The target is a DUF4926 domain-containing protein from Sphingobacteriaceae, and the sequence used may be just one domain of it. The site spans a helix, several strands and nearby loops, including the chain's tail.

Target sequence: MITINDNLPTSTLLELKVGDEITDGNTQSGTIKNIEISETDEFLMFIFQLEKQHLTVKKLKQVC

Starting nanobody: AVQLQASGGGFVQPGGSLRLSCAASGFTSNSILMGWFRQAPGKEREFVSAILWSSGIPYYADSVKGRFTISRDNSKNTVYLQMNSLRAEDTATYYCAAINLNRPGAGSNFQYWGQGTQVTVSS

This is the structural model for those sequences.
Amino acid sequence: MITINDNLPTSTLLELKVGDEITDGNTQSGTIKNIEISETDEFLMFIFQLEKQHLTVKKLKQVC
Amino acid sequence: AVQLQASGGGFVQPGGSLRLSCAASGFTSNSILMGWFRQAPGKEREFVSAILWSSGIPYYADSVKGRFTISRDNSKNTVYLQMNSLRAEDTATYYCAAINLNRPGAGSNFQYWGQGTQVTVSS
Repeated sequence: MITINDNLPTSTLLELKVGDEITDGNTQSGTIKNIEISETDEFLMFIFQLEKQHLTVKKLKQVC
Repeated sequence: AVQLQASGGGFVQPGGSLRLSCAASGFTSNSILMGWFRQAPGKEREFVSAILWSSGIPYYADSVKGRFTISRDNSKNTVYLQMNSLRAEDTATYYCAAINLNRPGAGSNFQYWGQGTQVTVSS
């Protein structure tokens, strides 16, 4: 079970797949049912859909 | 239809270099993350590197930082992985992969996969 938060490297988030178990480290946990990745001007947005809720991670796009 | 064609694998001695290429066709959007995974026999597939098509921002797994460089050629719709200072543990089948961003996925993160190209690092 992997804890999802803003400190996870983007490379770790990119390895997650449907069927993996994740938690927010608090009250929400579950098996990934669907994954969406979207791009804005500043962020990559990871949305992990669980059975009844979703977990979202925003990762700043690096510009260096 | 989206197609990814990977090439450039081979045999090389430790410390050597190889350059992988992945030519893409069929994409209709610039919101694409494109890159490479690898899988050695008996191991799980692991992320290697990816590049945002729109901005050229690269991402690397810690195991390859400083040794591998990902880049893209806008005129050829091709992504390159320059692999330097190769080690025996880099031996794997390398897969080019891509995802249209801002679209729902129904499985793994990456929606499109090329055929693998073998990289073997051995004395």

Numbering is sequential along each chain, not by an antibody scheme. All structures and binding outcomes here are computational estimates, not measurements. Each trial makes swaps in the reference, the best design so far.

## Trial 1: I99L, G107L

In the binder's CDR3 loop, I99 rests on target I37, and G107 grazes target V18 and N34. What do two leucines do?

Prediction: The pair is harmless, and the start remains the reference. L99 keeps the I37 contact, while L107 only skims target N34, I35 and E36, probably burying little.

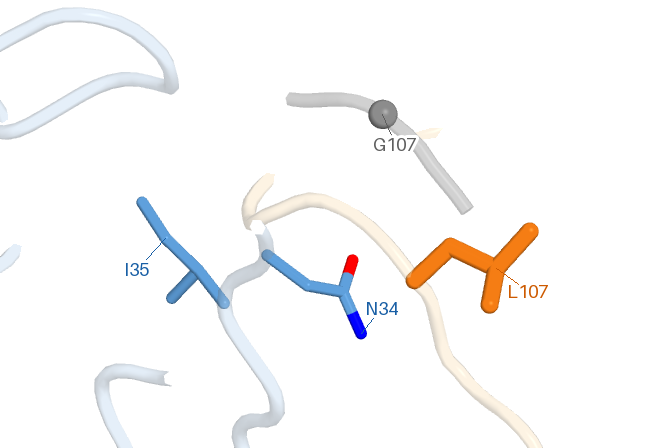
G107L near target N34 and I35, with the old binder laid onto the new pose; old side chains are gray, new ones orange and target residues blue. Each close-up shows one of several predicted models, with close polar atoms joined by dashes; some don't hold up in repeat predictions, and the text doesn't count them.

## Trial 2: S31N, G107V

CDR1's S31 brushes target E39, and G107 lies at the interface's edge. Do larger side chains matter?

Prediction: Binding is expected to stay about level, so neither swap is kept. N31 still brushes E39, and V107 just reaches target V18. Binder G105 loses a seemingly dispensable hydrogen bond to target N34.

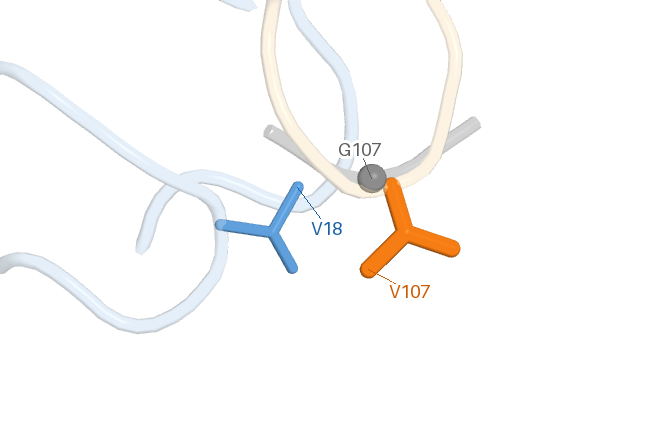
G107V beside target V18.

## Trial 3: I57G, P104Y

CDR2's I57 lies against target K61 and Q62, and CDR3's P104 against target E36. What if one shrinks and the other grows?

Prediction: The variant roughly ties with the reference, which stands. Y104 still meets E36, but G57 loses contact and binder N102 drops its hydrogen bond to target E39. Isoleucine apparently contributes little at 57.

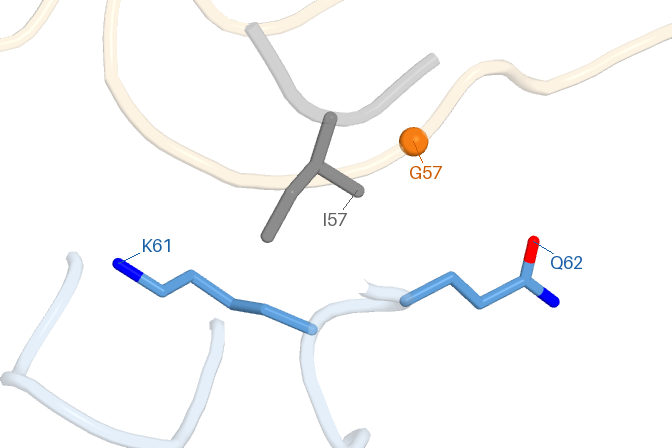
I57G with target K61 and Q62.

## Trial 4: L52Y, G107M

CDR2's L52 leans on target K61, while G107 hardly meets the target. How do tyrosine and methionine fare?

Prediction: They score far below the reference and are dropped. The model cannot place this binder reliably, so contacts offer no explanation. Tyrosine may crowd position 52, but neither swap is tested alone.

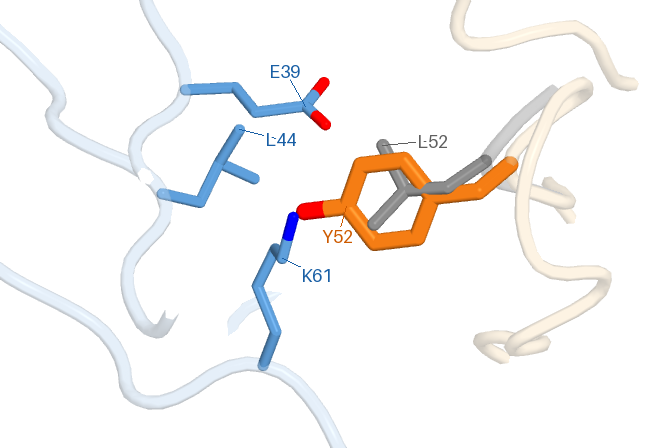
L52Y among target E39, L44 and K61.

## Trial 5: G105Q, A106R, N109M

In CDR3, the G105 and A106 backbones bond to target N34, and G105 also to I35. Binder N109 bonds to the backbone of target L14 and L16 and touches I35 and I37. What follows from replacing all three?

Prediction: Little changes overall, and the reference stays. M109 nestles against target L14, I35, I37 and F46, and R106 forms a salt bridge with target E36. Lost backbone bonds, including those of binder N102, may cancel these gains.

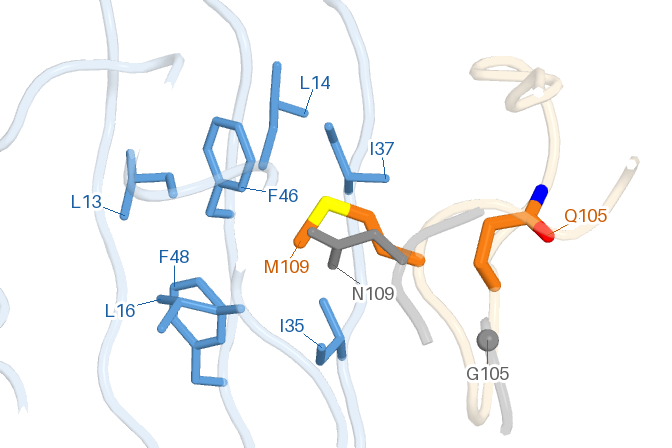
N109M and G105Q with target L14, I35, I37 and F46.

## Trial 6: L52H, F110Y

Binder L52 contacts target K61, and CDR3's F110 covers target L14. What happens with more polar side chains?

Prediction: The swaps are predicted to be harmless, but are not kept. H52 retains K61 and bonds to target E39 as binder S54 stops doing so, perhaps an even trade. Y110 only grazes L14.

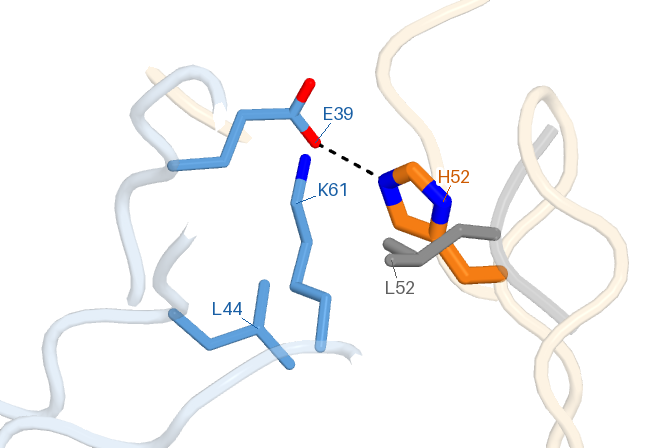
L52H near target E39, L44 and K61.

## Trial 7: I57S, R103Q, N109H

Binder I57 meets the target's tail, CDR3's R103 skims target I37, and N109 bonds to the target's backbone. What comes of three polar replacements?

Prediction: The result is about even, leaving the reference in place. S57 and Q103 make little or no contact. H109 settles against target K17 and I35 without asparagine's hydrogen bonds, suggesting those bonds are replaceable.

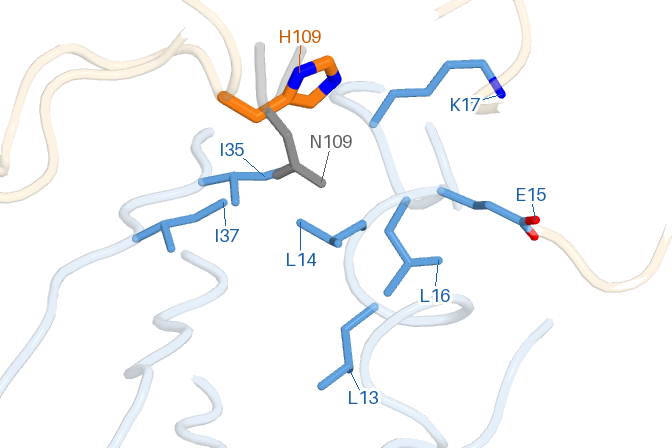
N109H with target L14, L16, K17 and I35.

## Trial 8: I99A, R103V, N109M

Binder I99 and N109 both touch target I37, which R103 only brushes. What if two shrink and 109 becomes methionine?

Prediction: Predicted binding is stronger, and all three swaps enter the reference. A99 loses contact and V103 stays peripheral, but M109 fills a hydrophobic pocket of target L14, L16, I35, I37, F46 and F48. Binder G107 gains a backbone bond to I35. Burying a flexible, nonpolar chain probably helps, though the credit may be shared.

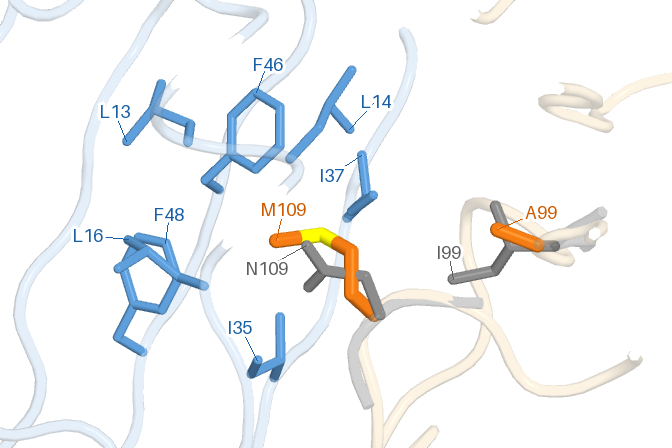
N109M and I99A with target L14, L16, I35, I37, F46 and F48.

## Trial 9: I57E, M109V

Binder I57 now rests on target K61, and M109 occupies the pocket. How do glutamate and valine compare?

Prediction: They score close to the reference and are set aside. E57 bonds to the backbone of target Q62, while V109 reaches only target I35 and I37. A smaller hydrophobic residue may suffice, or the new bond may compensate.

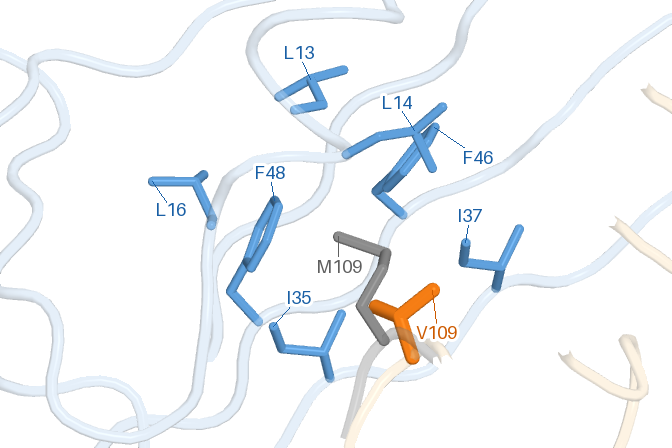
M109V among target L14, L16, I35, I37, F46 and F48.

## Trial 10: I57F, S108A

Binder I57 touches only target K61, and CDR3's S108 grazes target I35. What do a ring and an alanine bring?

Prediction: The pair is predicted to be helpful and is carried forward. F57 spreads across target K61, Q62, V63 and C64, and binder Y59 gains a bond to the K61 backbone. A108 remains marginal, making the broad ring the likelier contributor.

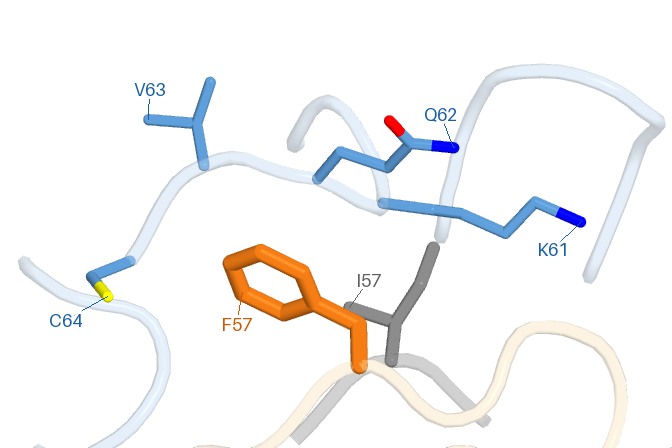
I57F alongside target K61, Q62, V63 and C64.

## Trial 11: F57I, M109N

Binder F57 covers the target's tail, and M109 fills its pocket. What if both revert?

Prediction: Modelled binding is much weaker, so the reference holds. I57 reaches only target K61. N109 regains its backbone bonds but leaves much of the pocket uncovered. The other retained swaps appear unable to replace this nonpolar packing.

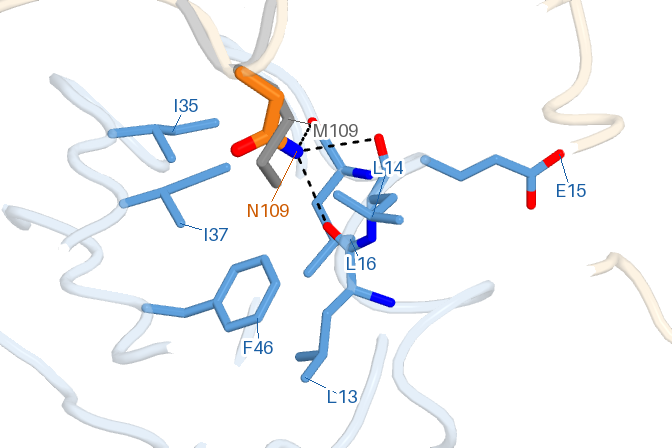
M109N with target L14, L16, I35, I37 and F46.

## Trial 12: S55I, N100Q

Neither CDR2's S55 nor CDR3's N100 holds a lasting contact with the target. Does enlarging them make a difference?

Prediction: The variant scores above the reference and replaces it. I55 lies against target K61 and Q62, while Q100 stays unengaged. Packing along the carbon stems of those polar target residues plausibly explains the gain, though I55 is not tested alone.

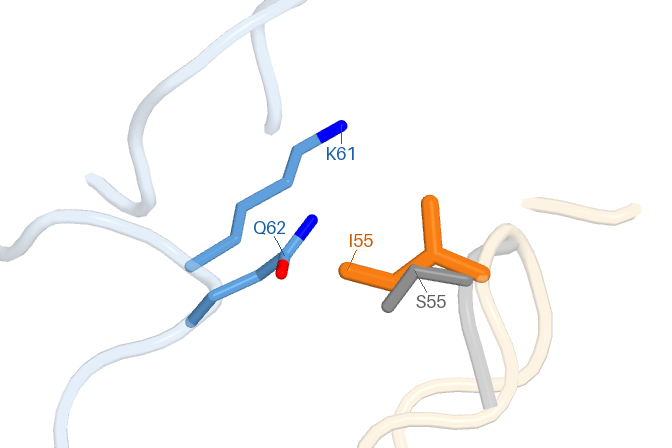
S55I beside target K61 and Q62.

## Trial 13: I55S, F57I, P104K

Binder I55 and F57 together cover target K61, Q62 and C64, and P104 skims target E36. What do two reversions and a lysine do?

Prediction: The set is predicted to be harmful and is discarded. S55 loses contact, I57 meets only K61, and K104 forms no salt bridge with E36. Thinner coverage of the tail is the likely cost.

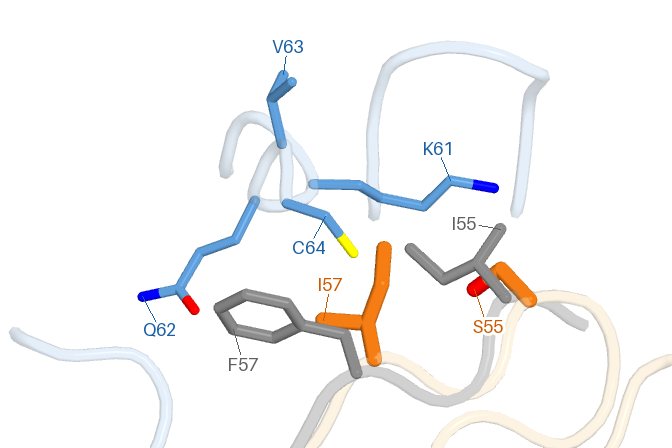
F57I and I55S with target K61, Q62, V63 and C64.

## Trial 14: S31D, S54T

Binder S31 and S54 now both hydrogen-bond to target E39. How do aspartate and threonine behave there?

Prediction: Expected binding falls sharply, and both serines stay. D31 puts a negative charge beside E39, and T54 scarcely reaches it. Repulsion and the lost bonds probably both contribute.

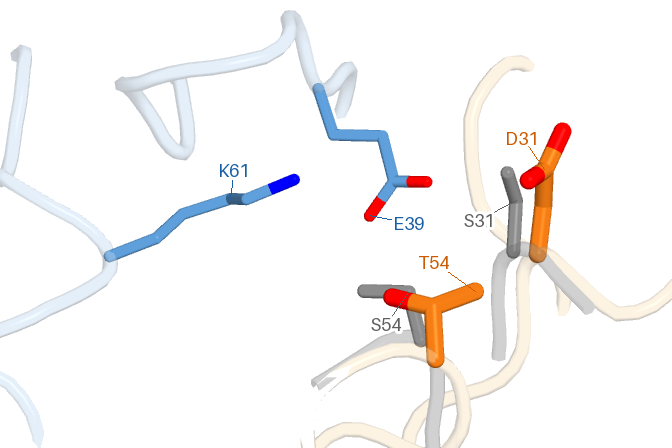
S54T and S31D near target E39 and K61.

## Trial 15: N102L, G105D, G107S

CDR3's N102 bonds to the backbone of target I37 and E39, while its two glycines bond to target N34, I35 and E36. What if all three change?

Prediction: The variant lands far below the reference and is dropped. With no dependable binding geometry, the cause is uncertain. The swaps may disturb the loop shape that follows the target's strand.

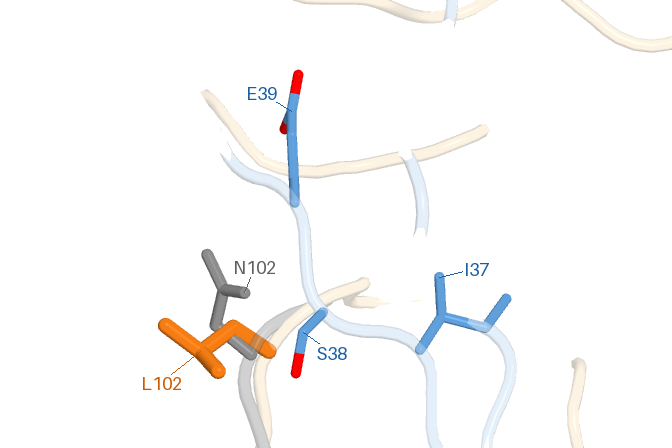
N102L with target I37, S38 and E39, the variant laid onto the earlier design's pose.

## Trial 16: N102W, A106L

Binder N102 runs along target I37, S38 and E39, and A106 brushes the same strand. What does added bulk do?

Prediction: It is predicted to be very harmful, and the reference stands. W102 keeps the I37 backbone bond but loses the E39 bond, while L106 remains peripheral. Framework residue F47 also loses its bond to target E15, hinting that the bulk shifts the binder.

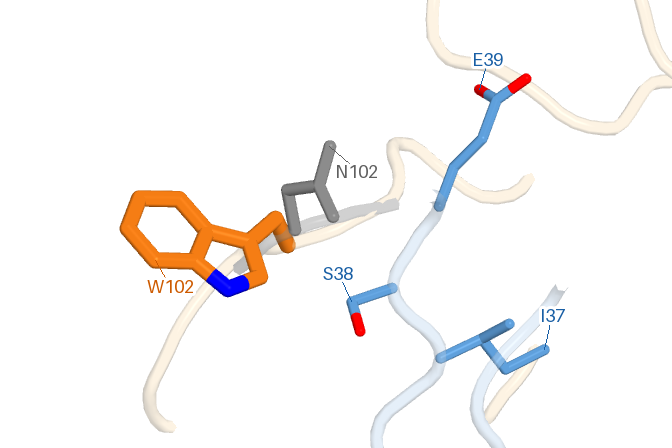
N102W beside target I37, S38 and E39.

## Trial 17: N30H, N102L, M109V

CDR1's N30 is unengaged, whereas binder N102 holds the target's strand and M109 its pocket. How does this combination fare?

Prediction: Computed binding is far weaker, and nothing is kept. H30 and L102 make no lasting contact, and V109 touches target L14, I37 and F46. Since valine is tolerated in trial 9, losing N102 is the stronger suspect.

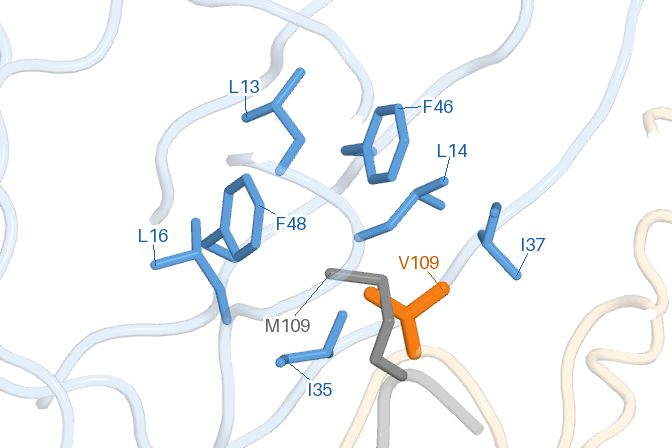
M109V with target L14, I37, F46 and neighboring residues.

## Trial 18: S54K, F57E, N102E

Binder S54 and N102 bond to target E39, and F57 rests on target Q62 and C64. What if all become charged?

Prediction: The design scores well below the reference, a large loss, and is rejected. K54 and E102 only graze E39, though E57 bonds to the Q62 backbone. Losing the hydrogen bonds around E39 probably matters, and lysine supplies no salt bridge in return.

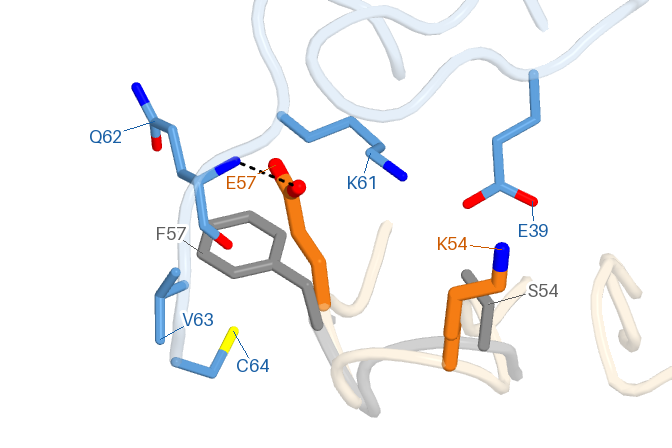
F57E and S54K with target E39, K61, Q62 and C64.

## Trial 19: L52S, L101F

Binder L52 sits against target L44 and K61, and CDR3's L101 against target I37 and E39. What if one shrinks and the other becomes aromatic?

Prediction: Predicted binding is much weaker, so both leucines stay. S52 bonds to E39 and F101 adds target S38 and L44, but binder S31 loses E39 and I55 leaves the tail. The new contacts seem to displace more useful ones.

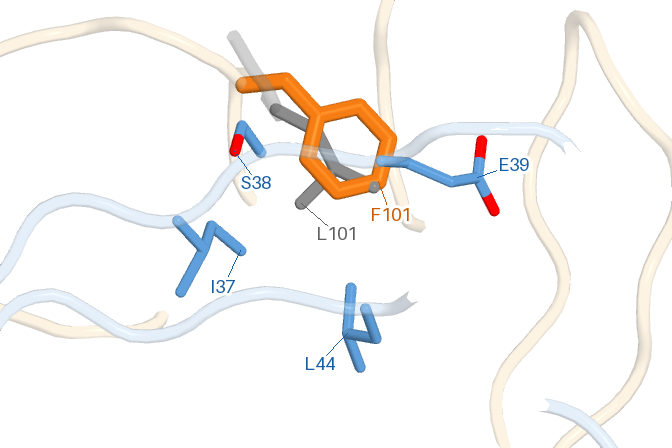
L101F among target I37, S38, E39 and L44.

## Which design comes out best?

The trial 12 design scores far above the start, with a confidently predicted interface. It carries S55I, I57F, I99A, N100Q, R103V, S108A and N109M.

Final sequence: AVQLQASGGGFVQPGGSLRLSCAASGFTSNSILMGWFRQAPGKEREFVSAILWSIGFPYYADSVKGRFTISRDNSKNTVYLQMNSLRAEDTATYYCAAAQLNVPGAGAMFQYWGQGTQVTVSS

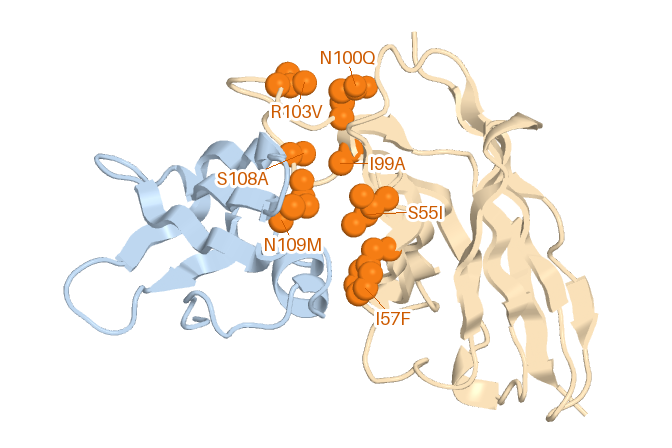
The whole final complex, with the target pale blue, the binder pale orange and side chains that differ from the start as orange spheres.

## What does this target want from a binder?

The predictions favor nonpolar packing in two places: methionine at binder position 109 for the pocket between the target's helix and strands, and isoleucine at 55 with phenylalanine at 57 for its tail. Binder F47, Y59 and F110 cover the helix around target L14.

Between these patches, they favor small, neutral hydrogen-bonding residues, with binder S31, S54 and N102 surrounding target E39, flanked by leucines at 52 and 101. Binder glycines 105 and 107 bond along the strand, though both are replaceable in some earlier combinations.

The changes to avoid, all judged from combined swaps, are replacing binder N102, placing an acid beside target E39, stripping nonpolar coverage from both pocket and tail, and possibly crowding positions 52 or 101 with a large ring.